Client: The target is a MarR family transcriptional regulator from Clostridium: MYEESKELDDNRSSSLRLLEVISKTSNMVQKVLNKFYKELMLSETQFSALYLVYLAGDDGITLSTLGEKMNVTRANITTLVDRMVSRGLIERIINENDRRSIKAVVTDNGKEIFNSILPKYEEFTSVLLNFLTESEKKRFNELLLKIQEELTKNYLND

The starting nanobody, numbered sequentially along its chain, is: QVQLVETGGGLVQPGGSLKLSCAASGSPLSGYTTGWYRQAPGKQRELVATMTPTGKTNSEDSVKGRFTISRDNAKNTVYLQMNSLKPEDTAVYYCNAETPFWFRENYWGQGTQVTVSS

In silico complex, binder last:
Amino acid sequence: MYEESKELDDNRSSSLRLLEVISKTSNMVQKVLNKFYKELMLSETQFSALYLVYLAGDDGITLSTLGEKMNVTRANITTLVDRMVSRGLIERIINENDRRSIKAVVTDNGKEIFNSILPKYEEFTSVLLNFLTESEKKRFNELLLKIQEELTKNYLND
Amino acid sequence: QVQLVETGGGLVQPGGSLKLSCAASGSPLSGYTTGWYRQAPGKQRELVATMTPTGKTNSEDSVKGRFTISRDNAKNTVYLQMNSLKPEDTAVYYCNAETPFWFRENYWGQGTQVTVSS
């Protein structure tokens, strides 16, 4: 009877290699995106926050909800919001339903900046992976989502 | 919280036309990739057409030249103009709004029935 240990060793080697490639690829993508954001005089965090506040419309988004969506601490979201307010991108408004909480809304200047950047972002991201076919992108996305589902199910339980 | 409400479905003869509407509340659709999906009985939901926040459109080969997606930002509404309808276009049509992948917010309407038959 052949031992299953040889097959497990082969699986471990290919699995380790795949995890290392995923990690390196993610880091490389982040470095490329950071260069893009530097050319626009925005951090990735500022662009993400501006986008979320824009989507909240005139009703605005509470700072706690913004922090939750960005997965950042309350202290870090306050600092980020302060910087964006000082740049005229967003402004604070009173939450009519809870005066102890503060909402953010995008300013007219923030909307102009967002609308000037969004087409550049779409163009940049559309060409970044254009060496892949649409079929290849779909297959790769499916495999990555499968990994995320199994990790969530078996290790993260959320 | 985004709510999407589809209207405009109905019964139509082959070769006919319908225009579907998806009115959104709670968020400006101009920030989303919006789209139309359909699900025929016994089949999986499939993409029909999409529009990016800046207005770039894409559609499935089976509907190219027949279906056109458009958006009216002032009315916060996305449309699907469906021409030269065929019996195989019979399905429930769903409106979808999706943010960029890193936010992973994805909203669906309730669906509107389109039936193409003699």

All structures and binding changes here are computed predictions, with no measurement to confirm them.

What happens with the nanobody substitutions Gly31 to Tyr and Trp102 to Val?

Consultant: The predicted effect is strongly negative, and no reliable binding pose emerges. In CDR1, Gly31 makes a backbone hydrogen bond to target Tyr51, while in CDR3, Trp102 rests against target Phe47 and hydrogen-bonds to Ser48. Tyrosine may crowd the interface, and valine cannot replace the tryptophan's hydrogen bond, but their effects cannot be separated.

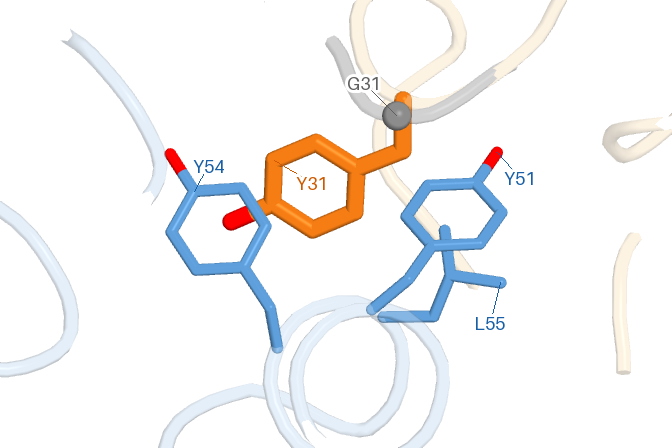
Gly31 to Tyr near target Tyr51, Tyr54 and Leu55, with the old side chain gray, the new one orange and target residues blue. Throughout, dashed lines are the polar contacts of just the one model drawn; the text follows the consensus of the predictions, so the two can differ.

Client: What about Pro100 to Val with Trp102 to Arg?

Consultant: Predicted affinity is higher, and this becomes the parent sequence. Val100 keeps proline's contact with target Tyr51 and adds a backbone hydrogen bond to it, plausibly because valine has the amide hydrogen that proline lacks. Arg102 trades the tryptophan's contacts for a salt bridge with target Glu44. The nanobody's Thr99 also settles against Tyr51. Either substitution could be responsible.

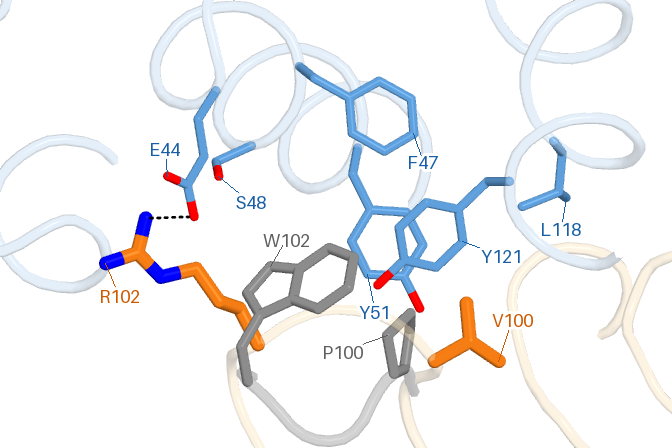
Trp102 to Arg and Pro100 to Val, with target Glu44, Phe47, Ser48 and Tyr51.

Client: And adding Gly26 to Val and Arg104 to Tyr?

Consultant: The pair is predicted to be helpful, so both join the parent sequence. Gly26 in CDR1 only grazes target Leu55, whereas valine lies against target Asp59. In CDR3, Arg104 has just a marginal contact with target Leu145, which tyrosine makes firmer. An aromatic ring may suit that leucine better than a charged group does.

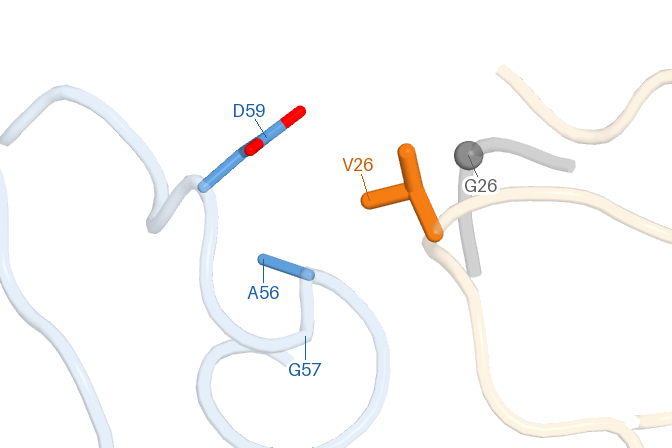
Gly26 to Val beside target Ala56, Gly57 and Asp59.

Client: How does Val100 to Arg with Phe101 to Tyr fare?

Consultant: This design is less likely to bind, by the model, and the parent sequence stays. Arg100 finds no stable partner, giving up valine's hold on target Tyr51. Tyr101 keeps phenylalanine's packing against target Phe47, Tyr51 and Tyr121 and adds hydrogen bonds to Tyr37 and Ser48. Those bonds apparently cannot offset the losses, which include Thr99's contact with Tyr51.

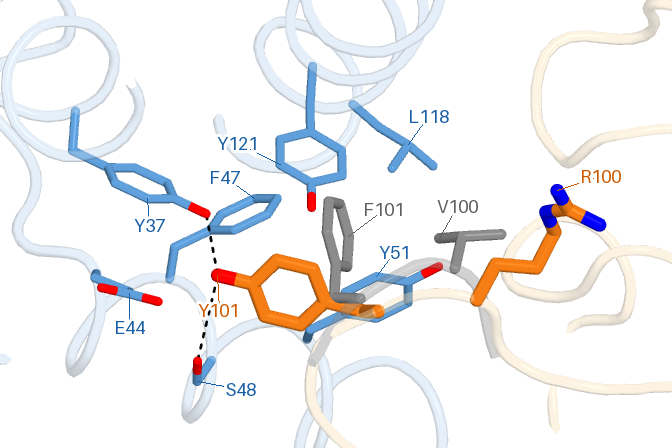
Phe101 to Tyr and Val100 to Arg among target Tyr37, Phe47, Ser48, Tyr51 and Tyr121.

Client: Suppose Pro28 goes to Ser and Val100 to Pro?

Consultant: That is predicted to be very damaging, so neither is kept. Pro28 lies against target Tyr54 and Leu55, but the small, polar serine holds neither, and neighboring Val26 and Ser27 lose their contacts too. Pro100 still touches target Tyr51, though its backbone hydrogen bond goes to Tyr121 instead. Both CDR1 and CDR3 seem to loosen.

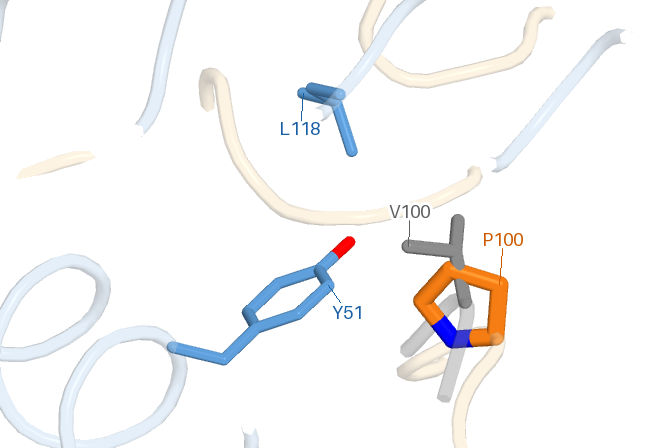
Val100 to Pro with target Tyr51 and Leu118.

Client: What do Ser27 to Asp and Phe101 to Gln do?

Consultant: Predicted affinity is much lower, and the design is dropped. The model cannot place it with confidence. In the parent sequence, Ser27 hydrogen-bonds to the backbone of target Leu55, and Phe101 sits among target aromatic rings. Aspartate cannot normally donate a hydrogen bond, and glutamine is a polar replacement for a hydrophobic ring, so either might disrupt the fit.

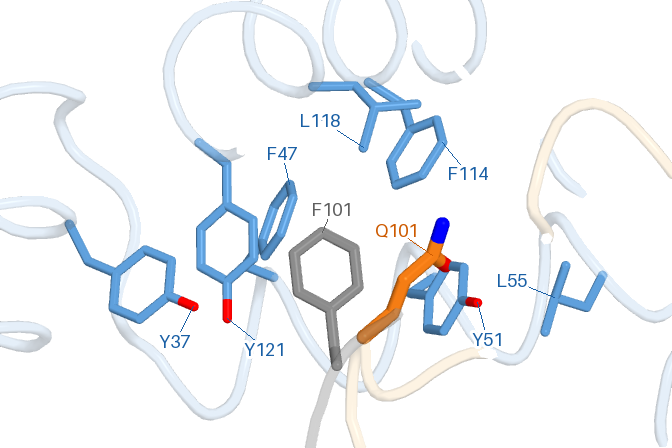
Phe101 to Gln, laid onto the parent sequence's pose, near target Phe47, Tyr51 and Tyr121.

Client: And Val26 to Lys together with Phe101 to Trp?

Consultant: They are predicted to be tolerated, with no clear gain, so the parent sequence stands. Lys26 only brushes target Leu55, Ala56 and Asp59, replacing valine's contact with Asp59 without forming a salt bridge. Trp101 retains the aromatic contacts, extends to target Leu33, Tyr37 and Glu44, and hydrogen-bonds to Ser48. The pocket seems to have room for a larger ring, though opposing effects could be canceling.

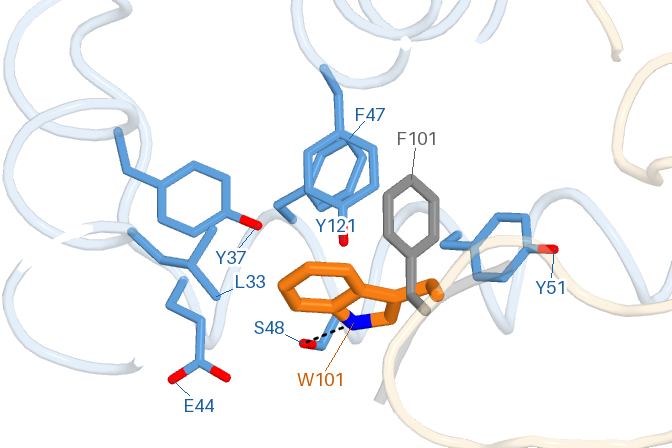
Phe101 to Trp among target Leu33, Tyr37, Glu44, Phe47, Ser48, Tyr51 and Tyr121.

Client: What follows from Pro53 to Ile and Val100 to Asp?

Consultant: The predicted effect is negative by a wide margin, and both are discarded. In CDR2, Ile53 touches target Leu118 just as proline does. Asp100, however, loses the backbone hydrogen bond to target Tyr51 and only skims Tyr51 and Tyr121. A carboxylate beside these rings is the likelier problem, although removing proline could also alter CDR2.

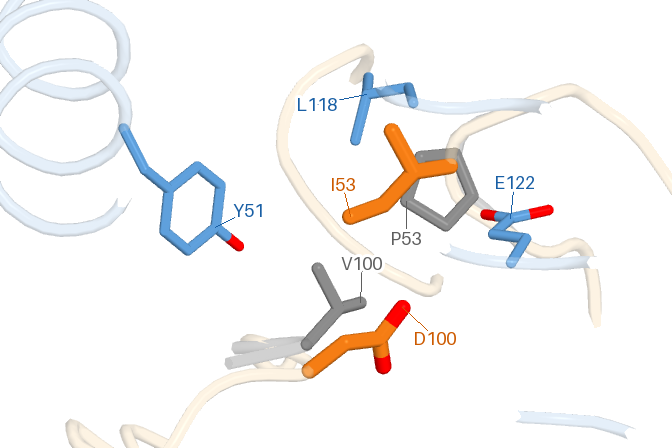
Pro53 to Ile and Val100 to Asp, with target Tyr51, Leu118 and Glu122.

Client: How about Ser27 to Asn with Thr54 to Ser?

Consultant: These are predicted to be harmless but no real help, leaving the parent sequence unchanged. Asn27 preserves the hydrogen bond to the backbone of target Leu55. Ser54 in CDR2 keeps both backbone and side-chain hydrogen bonds to target Glu122 and still touches Pro119, while shedding some packing, including against Leu118. The hydroxyl may matter more here than threonine's methyl group.

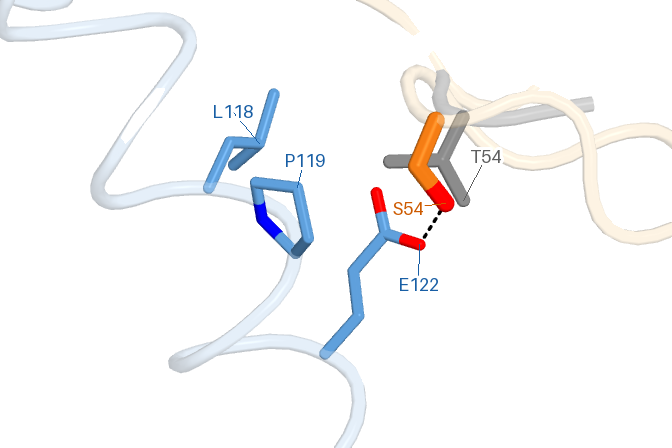
Thr54 to Ser beside target Leu118, Pro119 and Glu122.

Client: And Thr54 to Leu with Phe103 to Leu?

Consultant: Predicted affinity is lower, so the parent sequence remains. Leu54 keeps threonine's packing and backbone hydrogen bond but has no hydroxyl to offer target Glu122. In CDR3, Phe103 spans target Ser48, Leu52, Lys69 and Met70, while the smaller leucine reaches only Tyr51 and Leu52. The nanobody's Ser30 also loses its hydrogen bond to target Tyr54. Any of these losses could contribute.

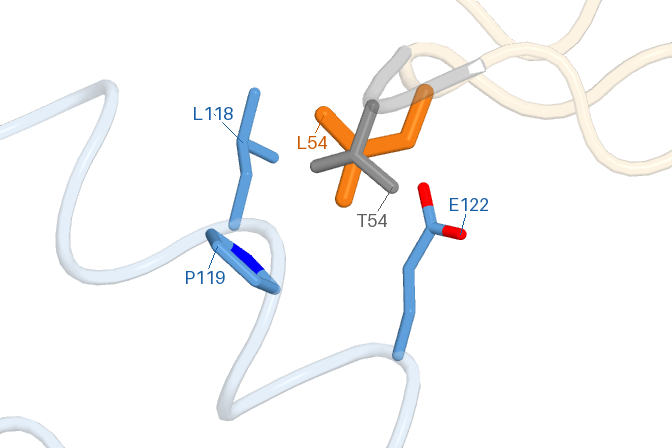
Thr54 to Leu against target Leu118, Pro119 and Glu122.

Client: What comes of Phe101 to Tyr with Tyr104 to Met?

Consultant: The combination is predicted to be harmful and is not carried forward. Tyr101 keeps the aromatic packing and hydrogen-bonds to target Tyr37, Glu44 and Ser48, while Met104 lets go of target Leu145 and settles nowhere else. The lost ring at 104 may explain it, but Tyr101 has now appeared in two designs with lower predicted affinity, so its hydroxyl could carry a burial cost.

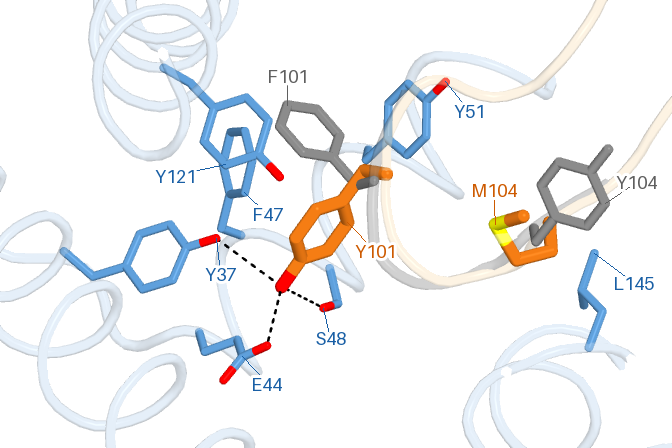
Phe101 to Tyr and Tyr104 to Met, with target Tyr37, Glu44, Ser48 and Leu145.

Client: What about Pro28 to Val and Val100 to Ile?

Consultant: This design is more likely to bind, by the model, and becomes the parent sequence. Val28 preserves the packing against target Tyr54 and Leu55. Ile100 holds Tyr51 as valine does and also reaches target Tyr121, perhaps filling the space better. Nearby, Tyr104 now packs against and hydrogen-bonds to target Ser48, and Ser27 shifts its backbone partner from Leu55 to Ala56. The predicted gain comes despite Val26 leaving target Asp59 and Ser30 losing its bond to Tyr54.

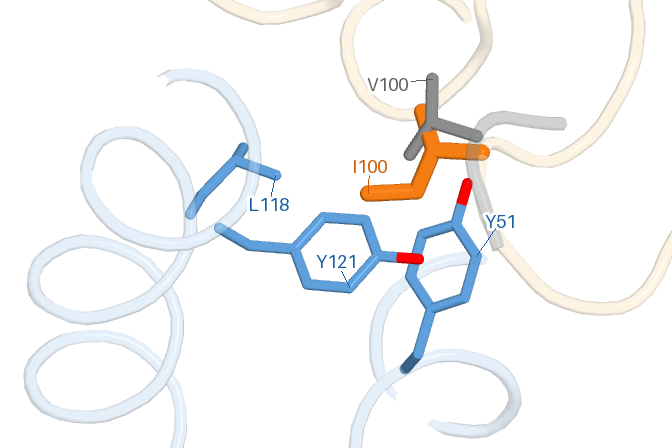
Val100 to Ile among target Tyr51, Leu118 and Tyr121.

Client: And Ile100 to Met with Glu105 to Arg?

Consultant: Predicted affinity is far lower, and neither is retained. Met100 keeps isoleucine's contacts and extends to target Phe47, Phe114 and Leu118. But Glu105 in CDR3 forms a salt bridge with target Lys69, and arginine makes no lasting contact. Tyr104 also comes away from target Ser48 and Leu52. Charge repulsion is a plausible cause, though methionine's own effect is unresolved.

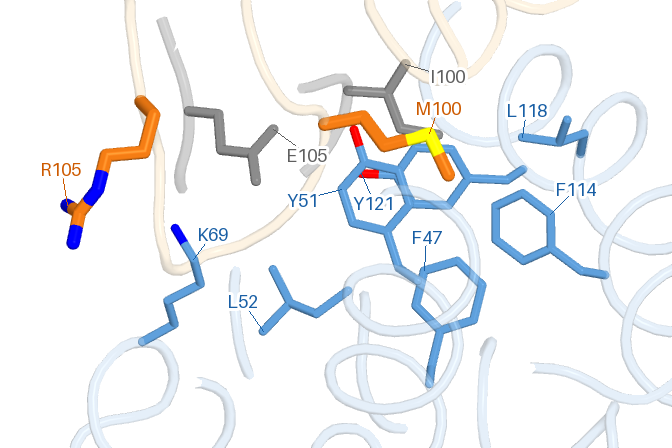
Ile100 to Met and Glu105 to Arg, with target Phe47, Tyr51, Lys69 and Tyr121.

Client: How do Ser27 to Thr and Thr99 to Tyr turn out?

Consultant: They are predicted to be highly damaging, so the parent sequence holds. Thr27 hydrogen-bonds to the backbone of target Leu55 in place of Ala56. Tyr99 spreads beyond threonine's contact with target Tyr51 onto Leu52 and Leu55, while Ile100 loses its hold on Tyr51 and Tyr121. The bulky ring probably displaces its neighbor.

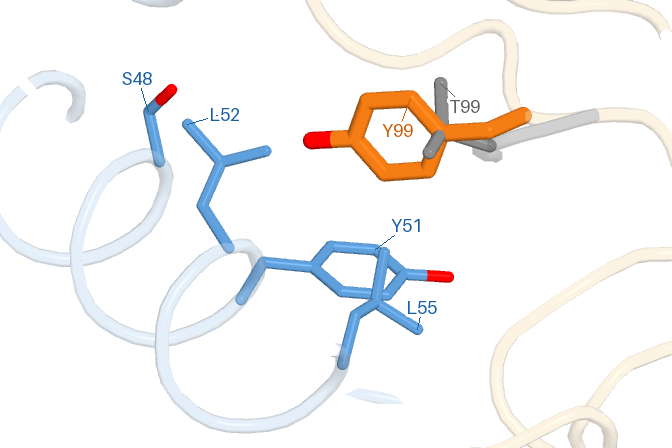
Thr99 to Tyr beside target Ser48, Tyr51, Leu52 and Leu55.

Client: What is the effect of Gly31 to Thr and Phe101 to Leu?

Consultant: The predicted effect is severely negative, with no dependable pose, and both are set aside. Threonine adds bulk where glycine's backbone meets target Tyr51. Leucine is hydrophobic but may underfill the pocket that Phe101 occupies between target Tyr37, Phe47, Tyr51 and Tyr121. Either could account for the result.

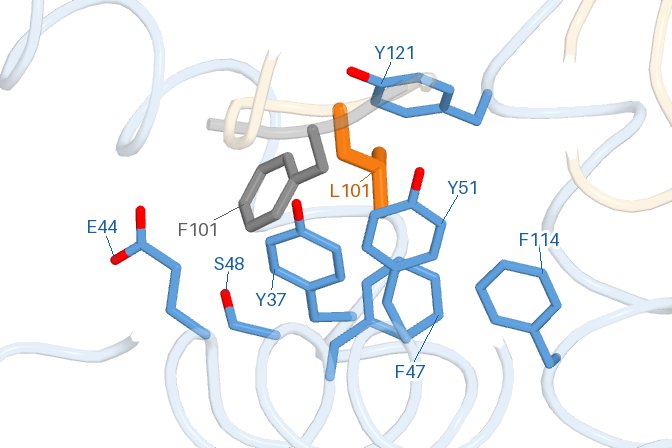
Phe101 to Leu among target Tyr37, Phe47, Tyr51 and Tyr121.

Client: Which design is best overall?

Consultant: The one carrying Gly26 to Val, Pro28 to Val, Pro100 to Ile, Trp102 to Arg and Arg104 to Tyr. Its interface is confidently modelled, and its predicted affinity is much higher than the starting nanobody's.

Its sequence is: QVQLVETGGGLVQPGGSLKLSCAASVSVLSGYTTGWYRQAPGKQRELVATMTPTGKTNSEDSVKGRFTISRDNAKNTVYLQMNSLKPEDTAVYYCNAETIFRFYENYWGQGTQVTVSS

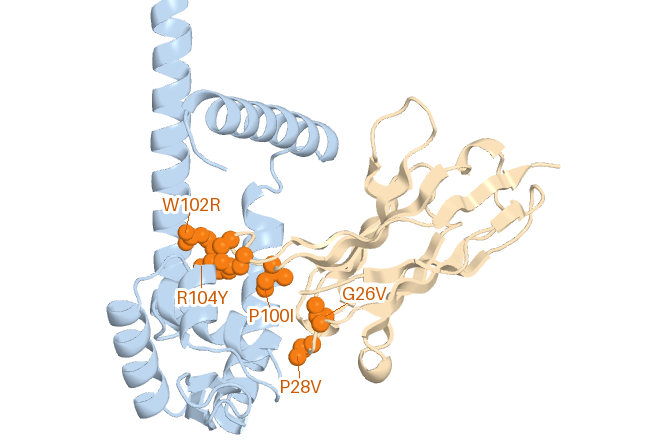
The final complex, with the target pale blue, the nanobody pale orange and side chains that differ from the start as orange spheres.

Client: So what does this target want from a binder?

Consultant: Since the substitutions come in pairs, single-position preferences are inferences. The predictions favor a hydrophobic CDR3 core around target Tyr51: compact threonine at 99, isoleucine or valine at 100, and phenylalanine, or possibly tryptophan, at 101. Around it they favor complementary charges, with Arg102 facing target Glu44 and Glu105 facing Lys69, plus Phe103 and Tyr104 near target Ser48 and Leu52.

In CDR1 they favor a small hydrogen-bond donor at 27, a nonpolar residue at 28 against target Tyr54 and Leu55, and glycine at 31. In CDR2 they favor a hydroxyl at 54 for target Glu122. They argue against bulk at 31 or 99, charge or proline at 100, a nonaromatic residue at 101, and positive charge at 105.